Q: Which surface does this binder cover? The target is a putative transcriptional regulatory protein from Actinomycetes, and the binder is a nanobody. The sequences, numbered sequentially along each chain, are these.
Target: MATQIAKALLDAPDFIRLGLMLALERRPTEPRARTMFLQVRAQAFGQLVENFREFTPGLTDAHAHQVATYAMAGADGLFIAKEVGGDAVDLVALFELHARAIYDMARRFVEERKKR
Starting nanobody: QVQLQESGGGLVQAGGSLRLSCAVSGSSINNLKMDWYRQAPGKQRELVASLAGNGSTNYADSVKGRFTITRDNAKNTVYLQMNSLKPEDTAVYYCHAKQYGLGFSYRVTHYWGQGTQVTVSS

This is the structural model for those sequences.
């Protein structure tokens, strides 16, 4: 139930906006919402690592973490780009490009290991 | 969204060959884990072959050495080449795809084709 709720919340743009603001603007006493956001992100990260290992057999633990880190960072950055750029930013097209780049990176890591 | 359409099934004599096709629309097959399943009458659906995103393949023991899963990126199509067919291979064959989301949810979504009948006579 918690994992399913986390996945649904991550599809909600308002949750991402608030969570990123709370993560970046530190306070002397952090609100519980920040802790909840970080926990949701940690669960999403774990799921993403597992997804990359299944999609790309032979990916090392280290490379799976790197790919997942870039994937989450890129999604956050594209969200920010849309918030800043408004209608000038085609978020759907950019997420399609992002997916292609991330999947290519995962495949390349495995190909490089085979050549060693 | 992602849609899968199988073709190439039919009636074939034991020892013969067939090639099944699965045309994919709505996503690039490079971004999907593609599988073939089959279901014989009165049996549970079983995995036959899988093709991971990096091209790695896996096969059920009952079909190893006889069946080959491949893809054609230009046609966005996955194939199952079935050689040395046996009556026991008679089943409805289903194309299956796993889509791994990279949006804010990281959701895994499953897609199924409608199936194509393969019948192997003695």
């Amino acid at each position: 139930m918690a994992t399913q709720i986390a996945k649904a919340l991550l599809d909600a743009p308002d949750f991402i906006r608030l969570g990123l603001m709370l993560a970046l603007e530190r306070r002397p006493t952090e609100p519980r919402a920040r802790t909840m956001f970080l926990q949701v992100r940690a669960q999403a990260f774990g799921q993403l690592v597992e997804n990359f290992r299944e999609f790309t057999p032979g990916l090392t633990d280290a490379h799976a973490h790197q790919v997942a880190t870039y994937a989450m960072a890129g999604a956050d950055g594209l969200f920010i780009a849309k918030e800043v750029g408004g209608d000038a930013v085609d978020l759907v097209a950019l997420f399609e490009l992002h997916a292609r780049a991330i999947y290519d990176m995962a495949r390349r890591f495995v190909e490089e290991r085979k050549k060693r | 969204q992602v849609q899968l359409q199988e073709s190439g099934g039919g009636l074939v004599q034991a020892g013969g060959s067939l090639r099944l096709s699965c045309a994919v629309s709505g996503s690039s097959i490079n971004n999907l884990k593609m599988d073939w399943y089959r279901q014989a009458p009165g049996k549970q659906r079983e995995l036959v072959a899988s093709l991971a995103g990096n091209g790695s393949t896996n096969y059920a023991d009952s079909v190893k050495g006889r069946f080959t899963i491949t893809r054609d990126n230009a046609k966005n199509t996955v194939y199952l080449q079935m050689n040395s067919l046996k009556p026991e291979d008679t089943a409805v064959y289903y194309c299956h795809a796993k889509q791994y989301g990279l949006g804010f949810s990281y959701r895994v979504t499953h897609y199924w084709g409608q199936g194509t009948q393969v019948t192997v006579s003695s």

A: It covers a mostly helical surface with a greasy centre. The target's L10, I16, A44, L48, M72, A75, F79 and F95 offer nonpolar side chains, and the binder's CDR3 covers them with F104 and Y106. Nearby, CDR3 residue L102 sits against the target's F52, A99, I102 and Y103, while Y100 meets N51, E54 and F55. The rim is more polar: CDR1 and CDR2 meet the target's T56, P57, Y103 and R107, and the binder's K98 forms a salt bridge with the target's E54. All of this is computed: each label below rests on how a structure prediction model scores the interface, not on a laboratory assay.

Q: Take N31T/F104Y/S105T first. N31 touches the target's Y103, F104 fills the greasy patch around L10, I16, A75, F79 and F95, and S105 only grazes L10. What happens?

A: The variant is predicted to be damaging, so the starting design remains the working design. T31 still meets the target's Y103, and T105 reaches I5. Y104 keeps I16 and A75 but gives up L10, F79 and F95, hydrogen-bonding to D76 instead. A polar hydroxyl probably suits this greasy patch poorly, though the three substitutions are not tested apart.

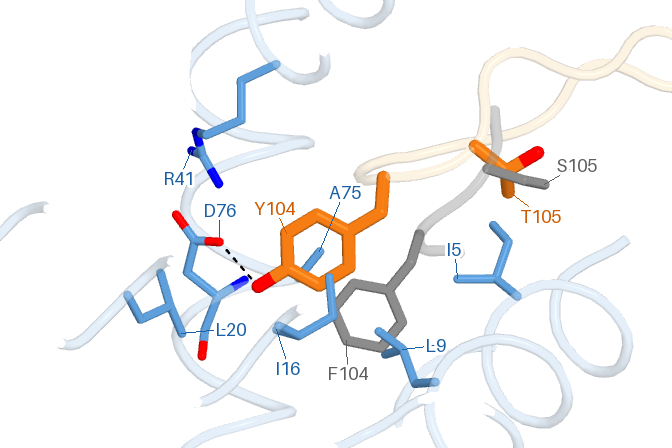
Close-up of F104Y and S105T, with the old side chains gray, the new ones orange and target residues including I5, I16, A75 and D76 blue. Here and below, any dashes link polar atoms that lie close in one sampled model; the text counts only contacts that most of the models share.

Q: What about L102N alone? L102 is the CDR3 leucine against the target's F52, A99, I102 and Y103.

A: It is predicted to be severely damaging, and the working design stands. The model no longer places the binder with confidence, so there are no new contacts to read. The likely reason is polarity: asparagine is a poor substitute for leucine among largely nonpolar neighbours.

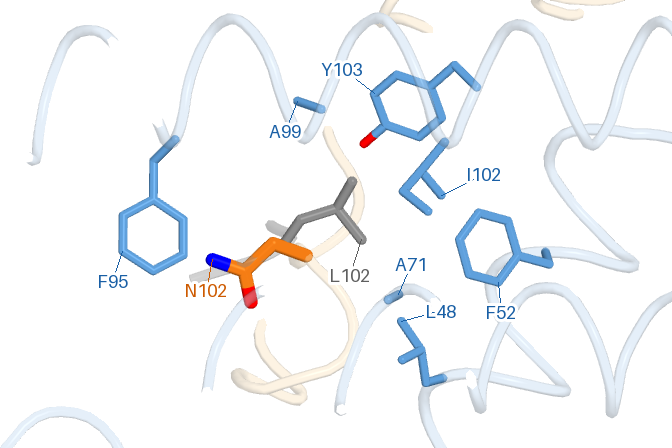
L102N laid onto the earlier design's pose, with the target's F52, A99, I102 and Y103 among the residues drawn.

Q: Next is S56V, in CDR2. The serine rests on the target's P57. Does a nonpolar side chain change anything there?

A: Yes, it is predicted to be advantageous, and S56V is carried into the working design. V56 touches the same proline. Valine is nonpolar where serine is polar, which probably makes it the better partner for P57.

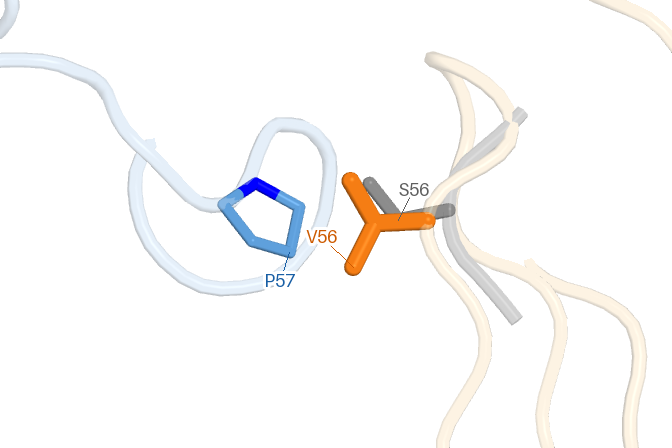
Close-up of S56V beside the target's P57.

Q: Now L32F/G53P/F104P. L32 in CDR1 just brushes the target's F55. G53 in CDR2 makes backbone hydrogen bonds to F55 and R107, and F104 still sits in its greasy patch. Can the loops take this?

A: Apparently not: the variant is predicted to be strongly damaging and is dropped. The binder has no dependable predicted placement. Proline cannot donate a backbone hydrogen bond and restricts the chain, so the two prolines may disturb their loops, but nothing here separates them from L32F.

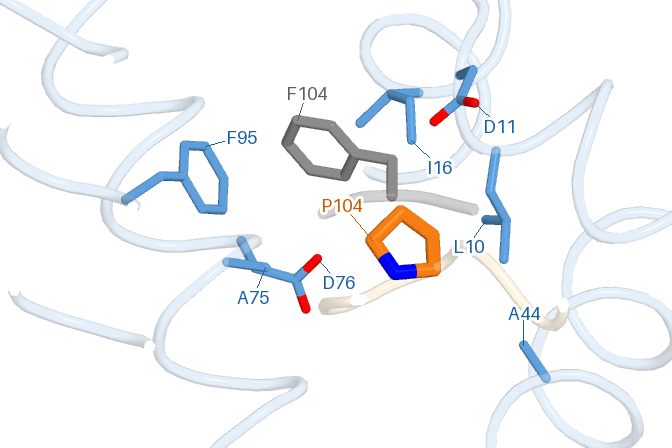
F104P laid onto the earlier design's pose, with the target's L10, I16, A75 and F95 among the residues drawn.

Q: And N54F? In the working design, N54 touches the target's T56 and R107, and its side chain hydrogen-bonds to the backbone of P57.

A: This one is predicted to be highly damaging, so N54 stays. F54 meets the target's T56, Y103, A106 and R107, yet the whole pose shifts. The binder's N30 and G53 lose their backbone hydrogen bonds to R107, and N31 leaves Y103. Phenylalanine's side chain cannot replace asparagine's hydrogen bond, and its bulk may help push the loops out of place.

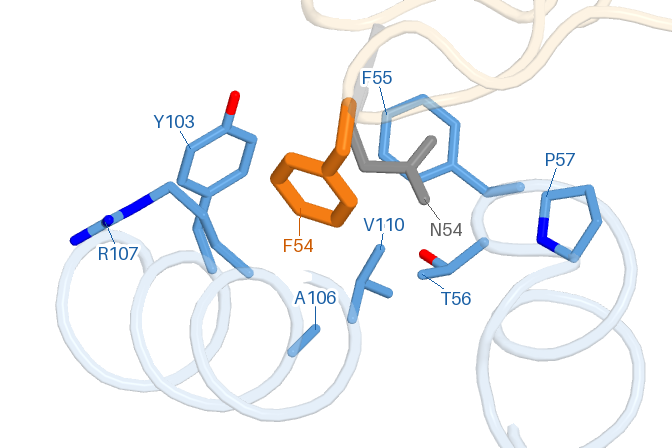
Close-up of N54F with the target's T56, P57, Y103, A106 and R107 among the residues drawn.

Q: Return to position 56 with V56R. The valine lies on the target's P57. Would a long, charged side chain do as well?

A: No, the prediction is damaging, and V56 is kept. R56 still touches P57, so the contact alone does not explain the loss. Arginine's charge probably gains little beside a proline, which fits the preference for valine over serine here.

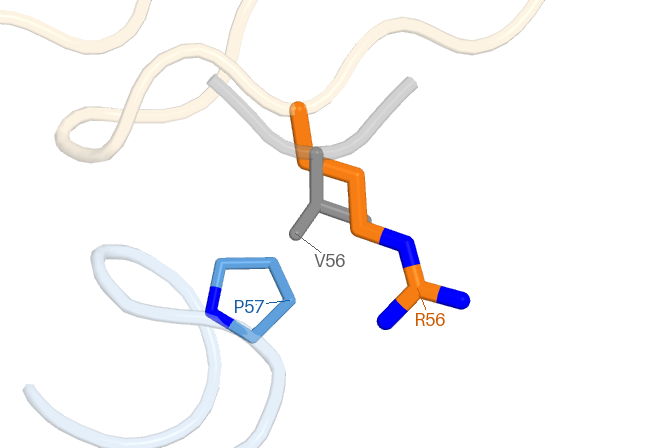
Close-up of V56R beside the target's P57.

Q: What of N54S/Y100F/S105T? N54 has the contacts just described. Y100 touches the target's N51, E54 and F55, with hydrogen bonds to E54 and, through its backbone, to Y103. S105 makes a backbone hydrogen bond to D11.

A: Together they are predicted to be very damaging, and the working design is unchanged. S54 loses the hydrogen bond to P57's backbone, though it gains a backbone one with F55. F100 keeps its packing but not the bond to E54, and T105 merely skims I5. The binder's K33 gains a salt bridge with E54, which evidently does not compensate. Losing N54's side-chain bond may contribute, as in N54F, but the set cannot be divided.

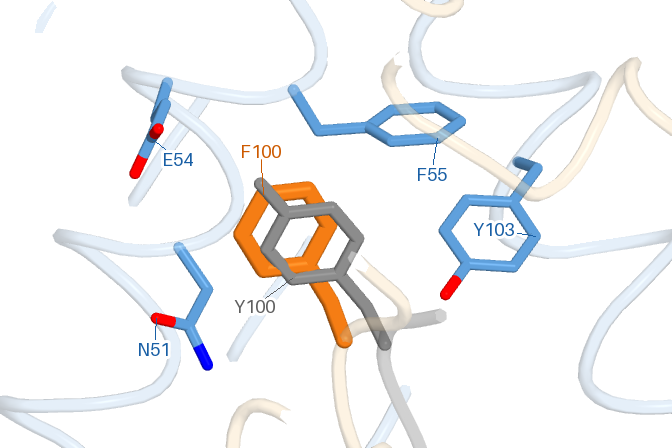
Close-up of Y100F with the target's N51, E54, F55 and Y103.

Q: Y106L comes next. That CDR3 tyrosine covers the target's L10, A44, L48 and M72, and its backbone hydrogen-bonds to N51. Isn't leucine a natural choice for a greasy surface?

A: It sounds natural, but it is predicted to be damaging, so Y106 remains. L106 touches the target's A44 and Q47 and loses L10, L48 and M72. Leucine is smaller than tyrosine and probably covers less of this surface.

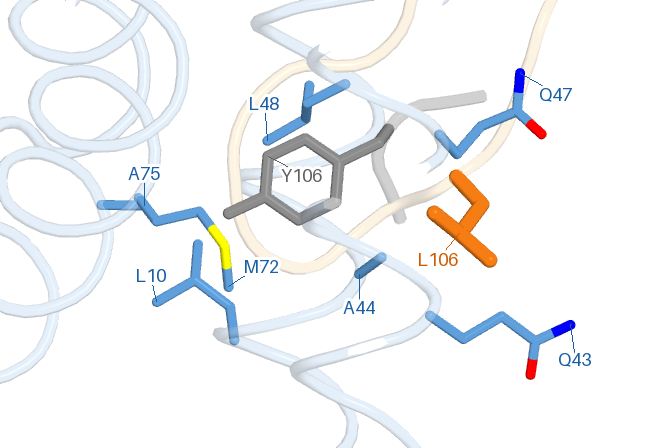
Close-up of Y106L with the target's L10, A44, Q47, L48 and M72 among the residues drawn.

Q: Then G53K/Y100I/F104L. G53 supplies backbone hydrogen bonds to the target's F55 and R107, Y100 sits by N51, E54 and F55, and F104 occupies the patch around I16 and F79.

A: The combination is predicted to be profoundly damaging, and none of it is carried forward. The model finds no placement it can trust, so the contacts cannot explain the failure. Nor can any one of the three be blamed.

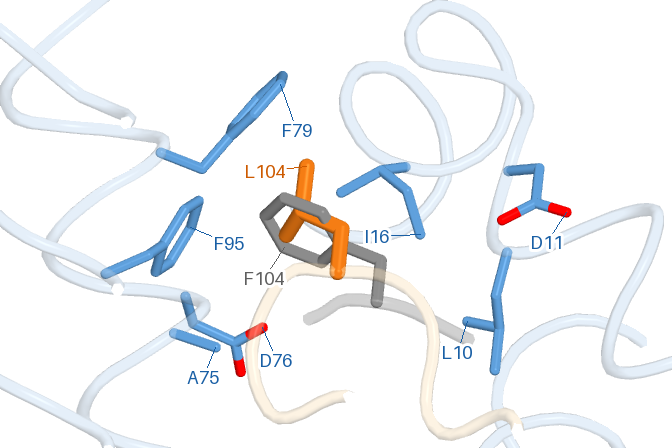
Close-up of F104L with the target's L10, I16, A75, F79 and F95 among the residues drawn.

Q: Try Y100L by itself. It removes the tyrosine that touches the target's N51, E54 and F55 and hydrogen-bonds to E54. Is that a bad trade?

A: It is predicted to be advantageous, and Y100L joins S56V in the working design. L100 meets the target's L48, N51, F52 and F55. Some polar contacts go, including the backbone hydrogen bonds from the binder's G53 to R107 and from Y106 to N51. A fully nonpolar side chain probably suits L48, F52 and F55 well enough to outweigh them.

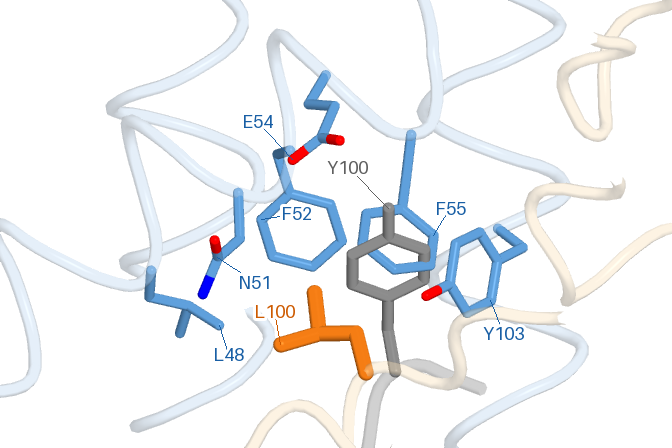
Close-up of Y100L with the target's L48, N51, F52, E54 and F55 among the residues drawn.

Q: Would L100V do equally well? The leucine now touches the target's L48, N51, F52 and F55, and valine is also nonpolar.

A: The shorter side chain is predicted to be damaging, so L100 stays. V100 keeps N51 and F52 but loses L48 and F55, despite a new backbone hydrogen bond to Y103. Valine is probably too small to cover the same patch.

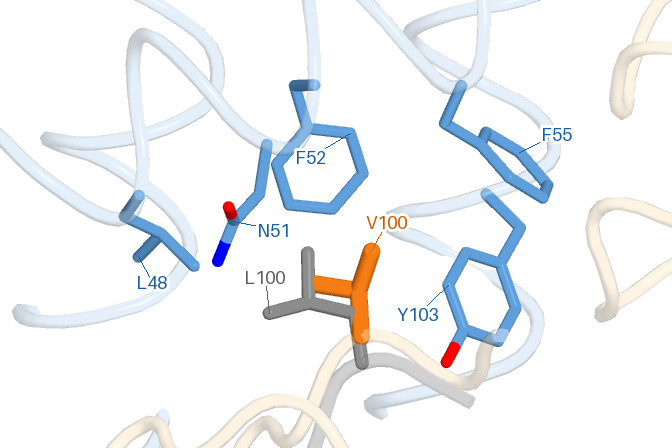
Close-up of L100V with the target's L48, N51, F52, F55 and Y103.

Q: Consider A52T/L100I/Y106T. A52 in CDR2 touches the target's P57, L100 has its greasy contacts, and Y106 currently sits on L48 and M72.

A: The variant is predicted to be badly damaging, and the working design holds. T52 still meets P57. I100 loses L48, while T106 keeps L48 but loses M72. Threonine is much smaller than tyrosine, so poorer coverage at 106 is a plausible contributor, but the shares of the three are unknown.

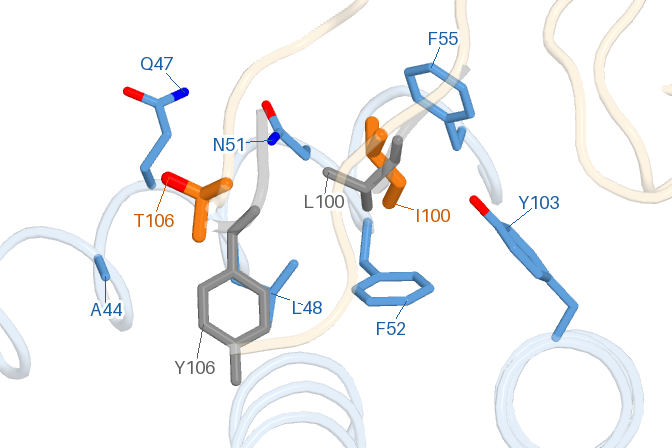
Close-up of L100I and Y106T with the target's L48, N51, F52 and F55 among the residues drawn.

Q: L32G looks minor, since L32 only grazes the target's F55. Is it?

A: Not according to the prediction, which calls it damaging; L32 is retained. G32 skims F55 and Y103. Elsewhere, the binder's K33 gains a salt bridge with E54 and Y106 a hydrogen bond to R41, while L102 loses I102 and Y106 loses L48. These mixed changes do not settle the cause, though glycine's flexibility may loosen the loop.

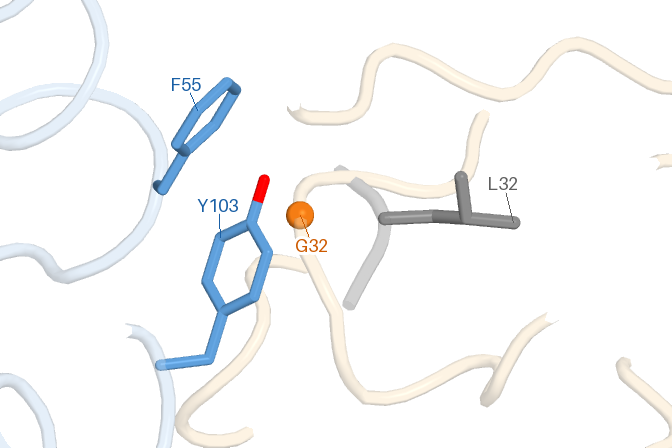
Close-up of L32G with the target's F55 and Y103.

Q: What does G101E do? G101, in CDR3, has no lasting contact with the target.

A: It is predicted to be tolerated, with essentially no change, so it is not adopted. E101 touches the target's M1, and the binder's Y106 picks up A44. The added acid probably has little to work with beside a methionine.

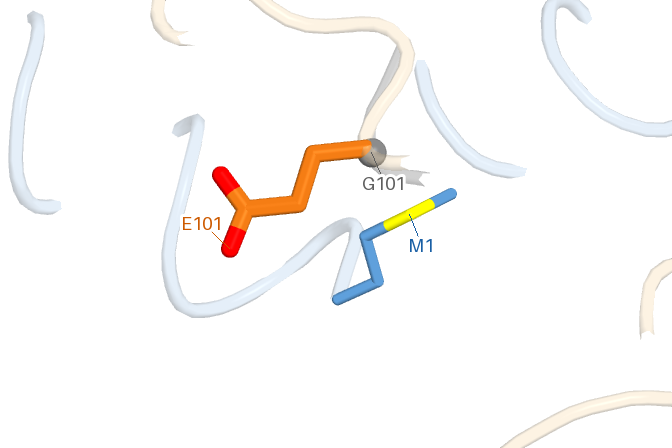
Close-up of G101E with the target's M1.

Q: Now K33L/G53N/F104L. K33 lies against the target's E54 and F55, G53 brushes F55 and R107, and F104 touches L9, I16, A75, D76 and F79.

A: As a set, they are predicted to be advantageous, and all three enter the working design. L33 keeps E54 and F55. N53 touches F55 and T56, with a backbone hydrogen bond to F55 and another bond to T56. L104 holds I16, A75 and F79, and the binder's R107 gains a salt bridge with the target's D11. The new polar contacts at N53 may help, but no variant isolates any of the three.

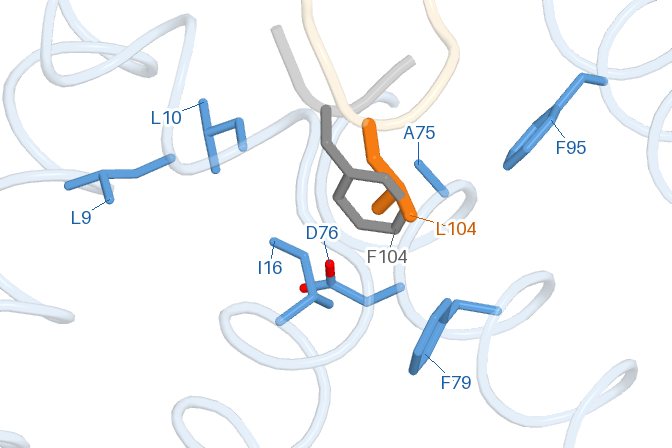
Close-up of F104L with the target's L9, I16, A75, D76 and F79 among the residues drawn.

Q: How about L32S/Q99M/S105N? L32 and Q99 both skim the target's F55, and S105 lightly touches K7, L10 and D11.

A: The set is predicted to be tolerated, about level with the working design, which stays as it is. S32 and M99 still only skim F55. N105 settles on L10 and D11 and hydrogen-bonds to D11. The binder's N31 gains a hydrogen bond to R107 as N30 loses its backbone one, so gains and losses may roughly cancel.

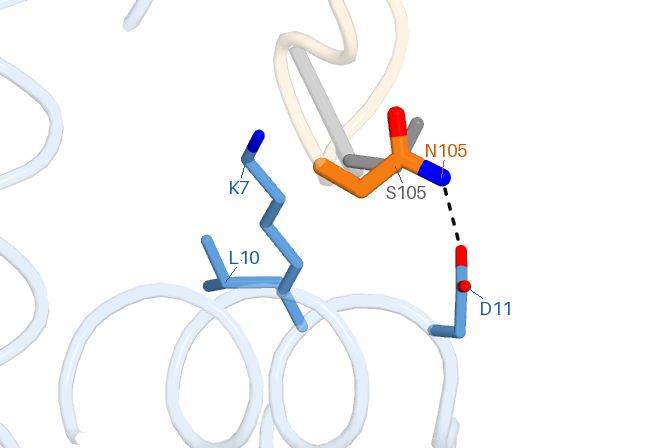
Close-up of S105N with the target's K7, L10 and D11.

Q: Position 102 again, with L102Y. The leucine still contacts the target's F52, A99, I102 and Y103. Could an aromatic ring replace it?

A: The substitution is predicted to be extremely damaging, and L102 stays. Y102 keeps A99 but loses F52, I102 and Y103, and the binder's K98 no longer touches E54. Tyrosine is larger than leucine and carries a polar hydroxyl, so it probably fits this site poorly.

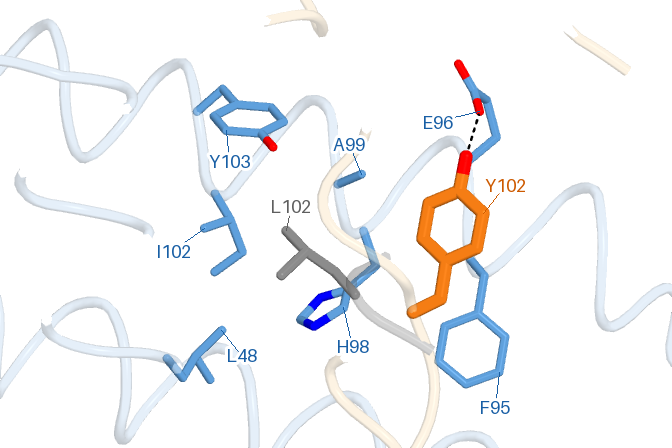
Close-up of L102Y with the target's F95, A99, I102 and Y103 among the residues drawn.

Q: And V108L? That CDR3 valine barely reaches the target's N51.

A: It is predicted to be neutral, so V108 is kept. L108 reaches F55, but the binder's K98 loses its packing against E54. The extra nonpolar contact may simply be offset.

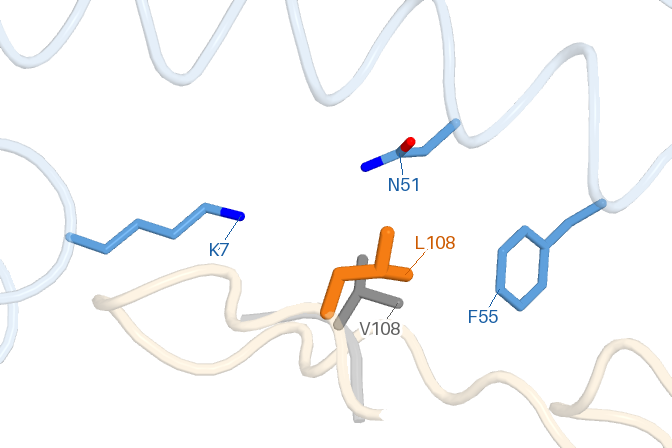
Close-up of V108L with the target's K7, N51 and F55.

Q: Finally, Q99S/S105R/Y106L. Q99 skims the target's F55, S105 lightly touches K7, L10 and D11, and Y106 covers L48 and M72.

A: This variant is predicted to be heavily damaging and is rejected. S99 still skims F55, R105 finds no lasting contact, and L106 meets A44 and L48 but loses M72. The smaller leucine is a likely contributor, since Y106L alone was also unfavourable, but the shares of the other two are unresolved.

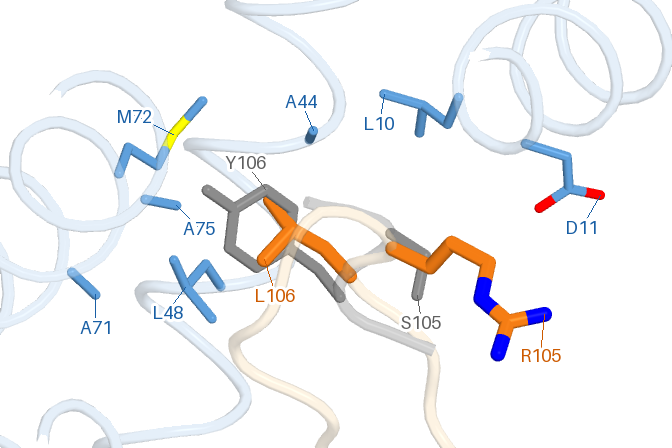
Close-up of S105R and Y106L with the target's L10, D11, A44, L48 and M72 among the residues drawn.

Q: Which design is best overall, then?

A: The best is the working design with K33L/G53N/S56V/Y100L/F104L, predicted to be far more advantageous than the start. Its interface is modelled with confidence, but whether it binds in reality is unknown.
Final nanobody: QVQLQESGGGLVQAGGSLRLSCAVSGSSINNLLMDWYRQAPGKQRELVASLANNGVTNYADSVKGRFTITRDNAKNTVYLQMNSLKPEDTAVYYCHAKQLGLGLSYRVTHYWGQGTQVTVSS

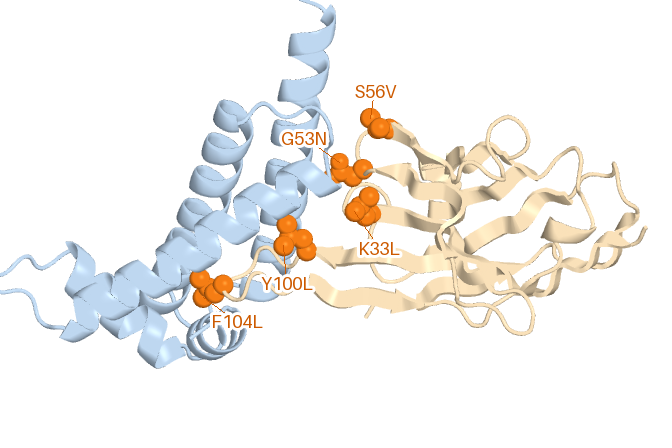
The whole final complex, target pale blue and binder pale orange, with side chains that differ from the start shown as orange spheres.

Q: So what does this target want from a binder?

A: The predictions favor a nonpolar CDR3 core. Leucine at 102 is the clearest case, set against the target's F52, A99, I102 and Y103: asparagine and tyrosine each fail badly there alone. At 100, leucine does better than tyrosine or valine; isoleucine and phenylalanine appear only in losing sets. At 104, both phenylalanine and leucine serve in working designs, while tyrosine and proline occur only in losing sets. Position 106 favors a large tyrosine over leucine on the target's L48 and M72, and threonine fares badly in company.

The rim needs more specific chemistry. N54 should keep its side-chain hydrogen bond to the backbone of the target's P57; phenylalanine there is strongly disfavored. Next to it, V56 suits P57 better than serine or arginine. N53 and L33 belong to a favorable set, but their separate value is unproven. Proline and lysine at 53 appear only in failed sets.

Some positions look permissive: G101E and V108L change little, as does the combined L32S/Q99M/S105N. Light contact is no guarantee of freedom, though, since L32G is predicted to be damaging. What to avoid is polarity in the greasy core, side chains too small to cover it, and bulk in place of N54.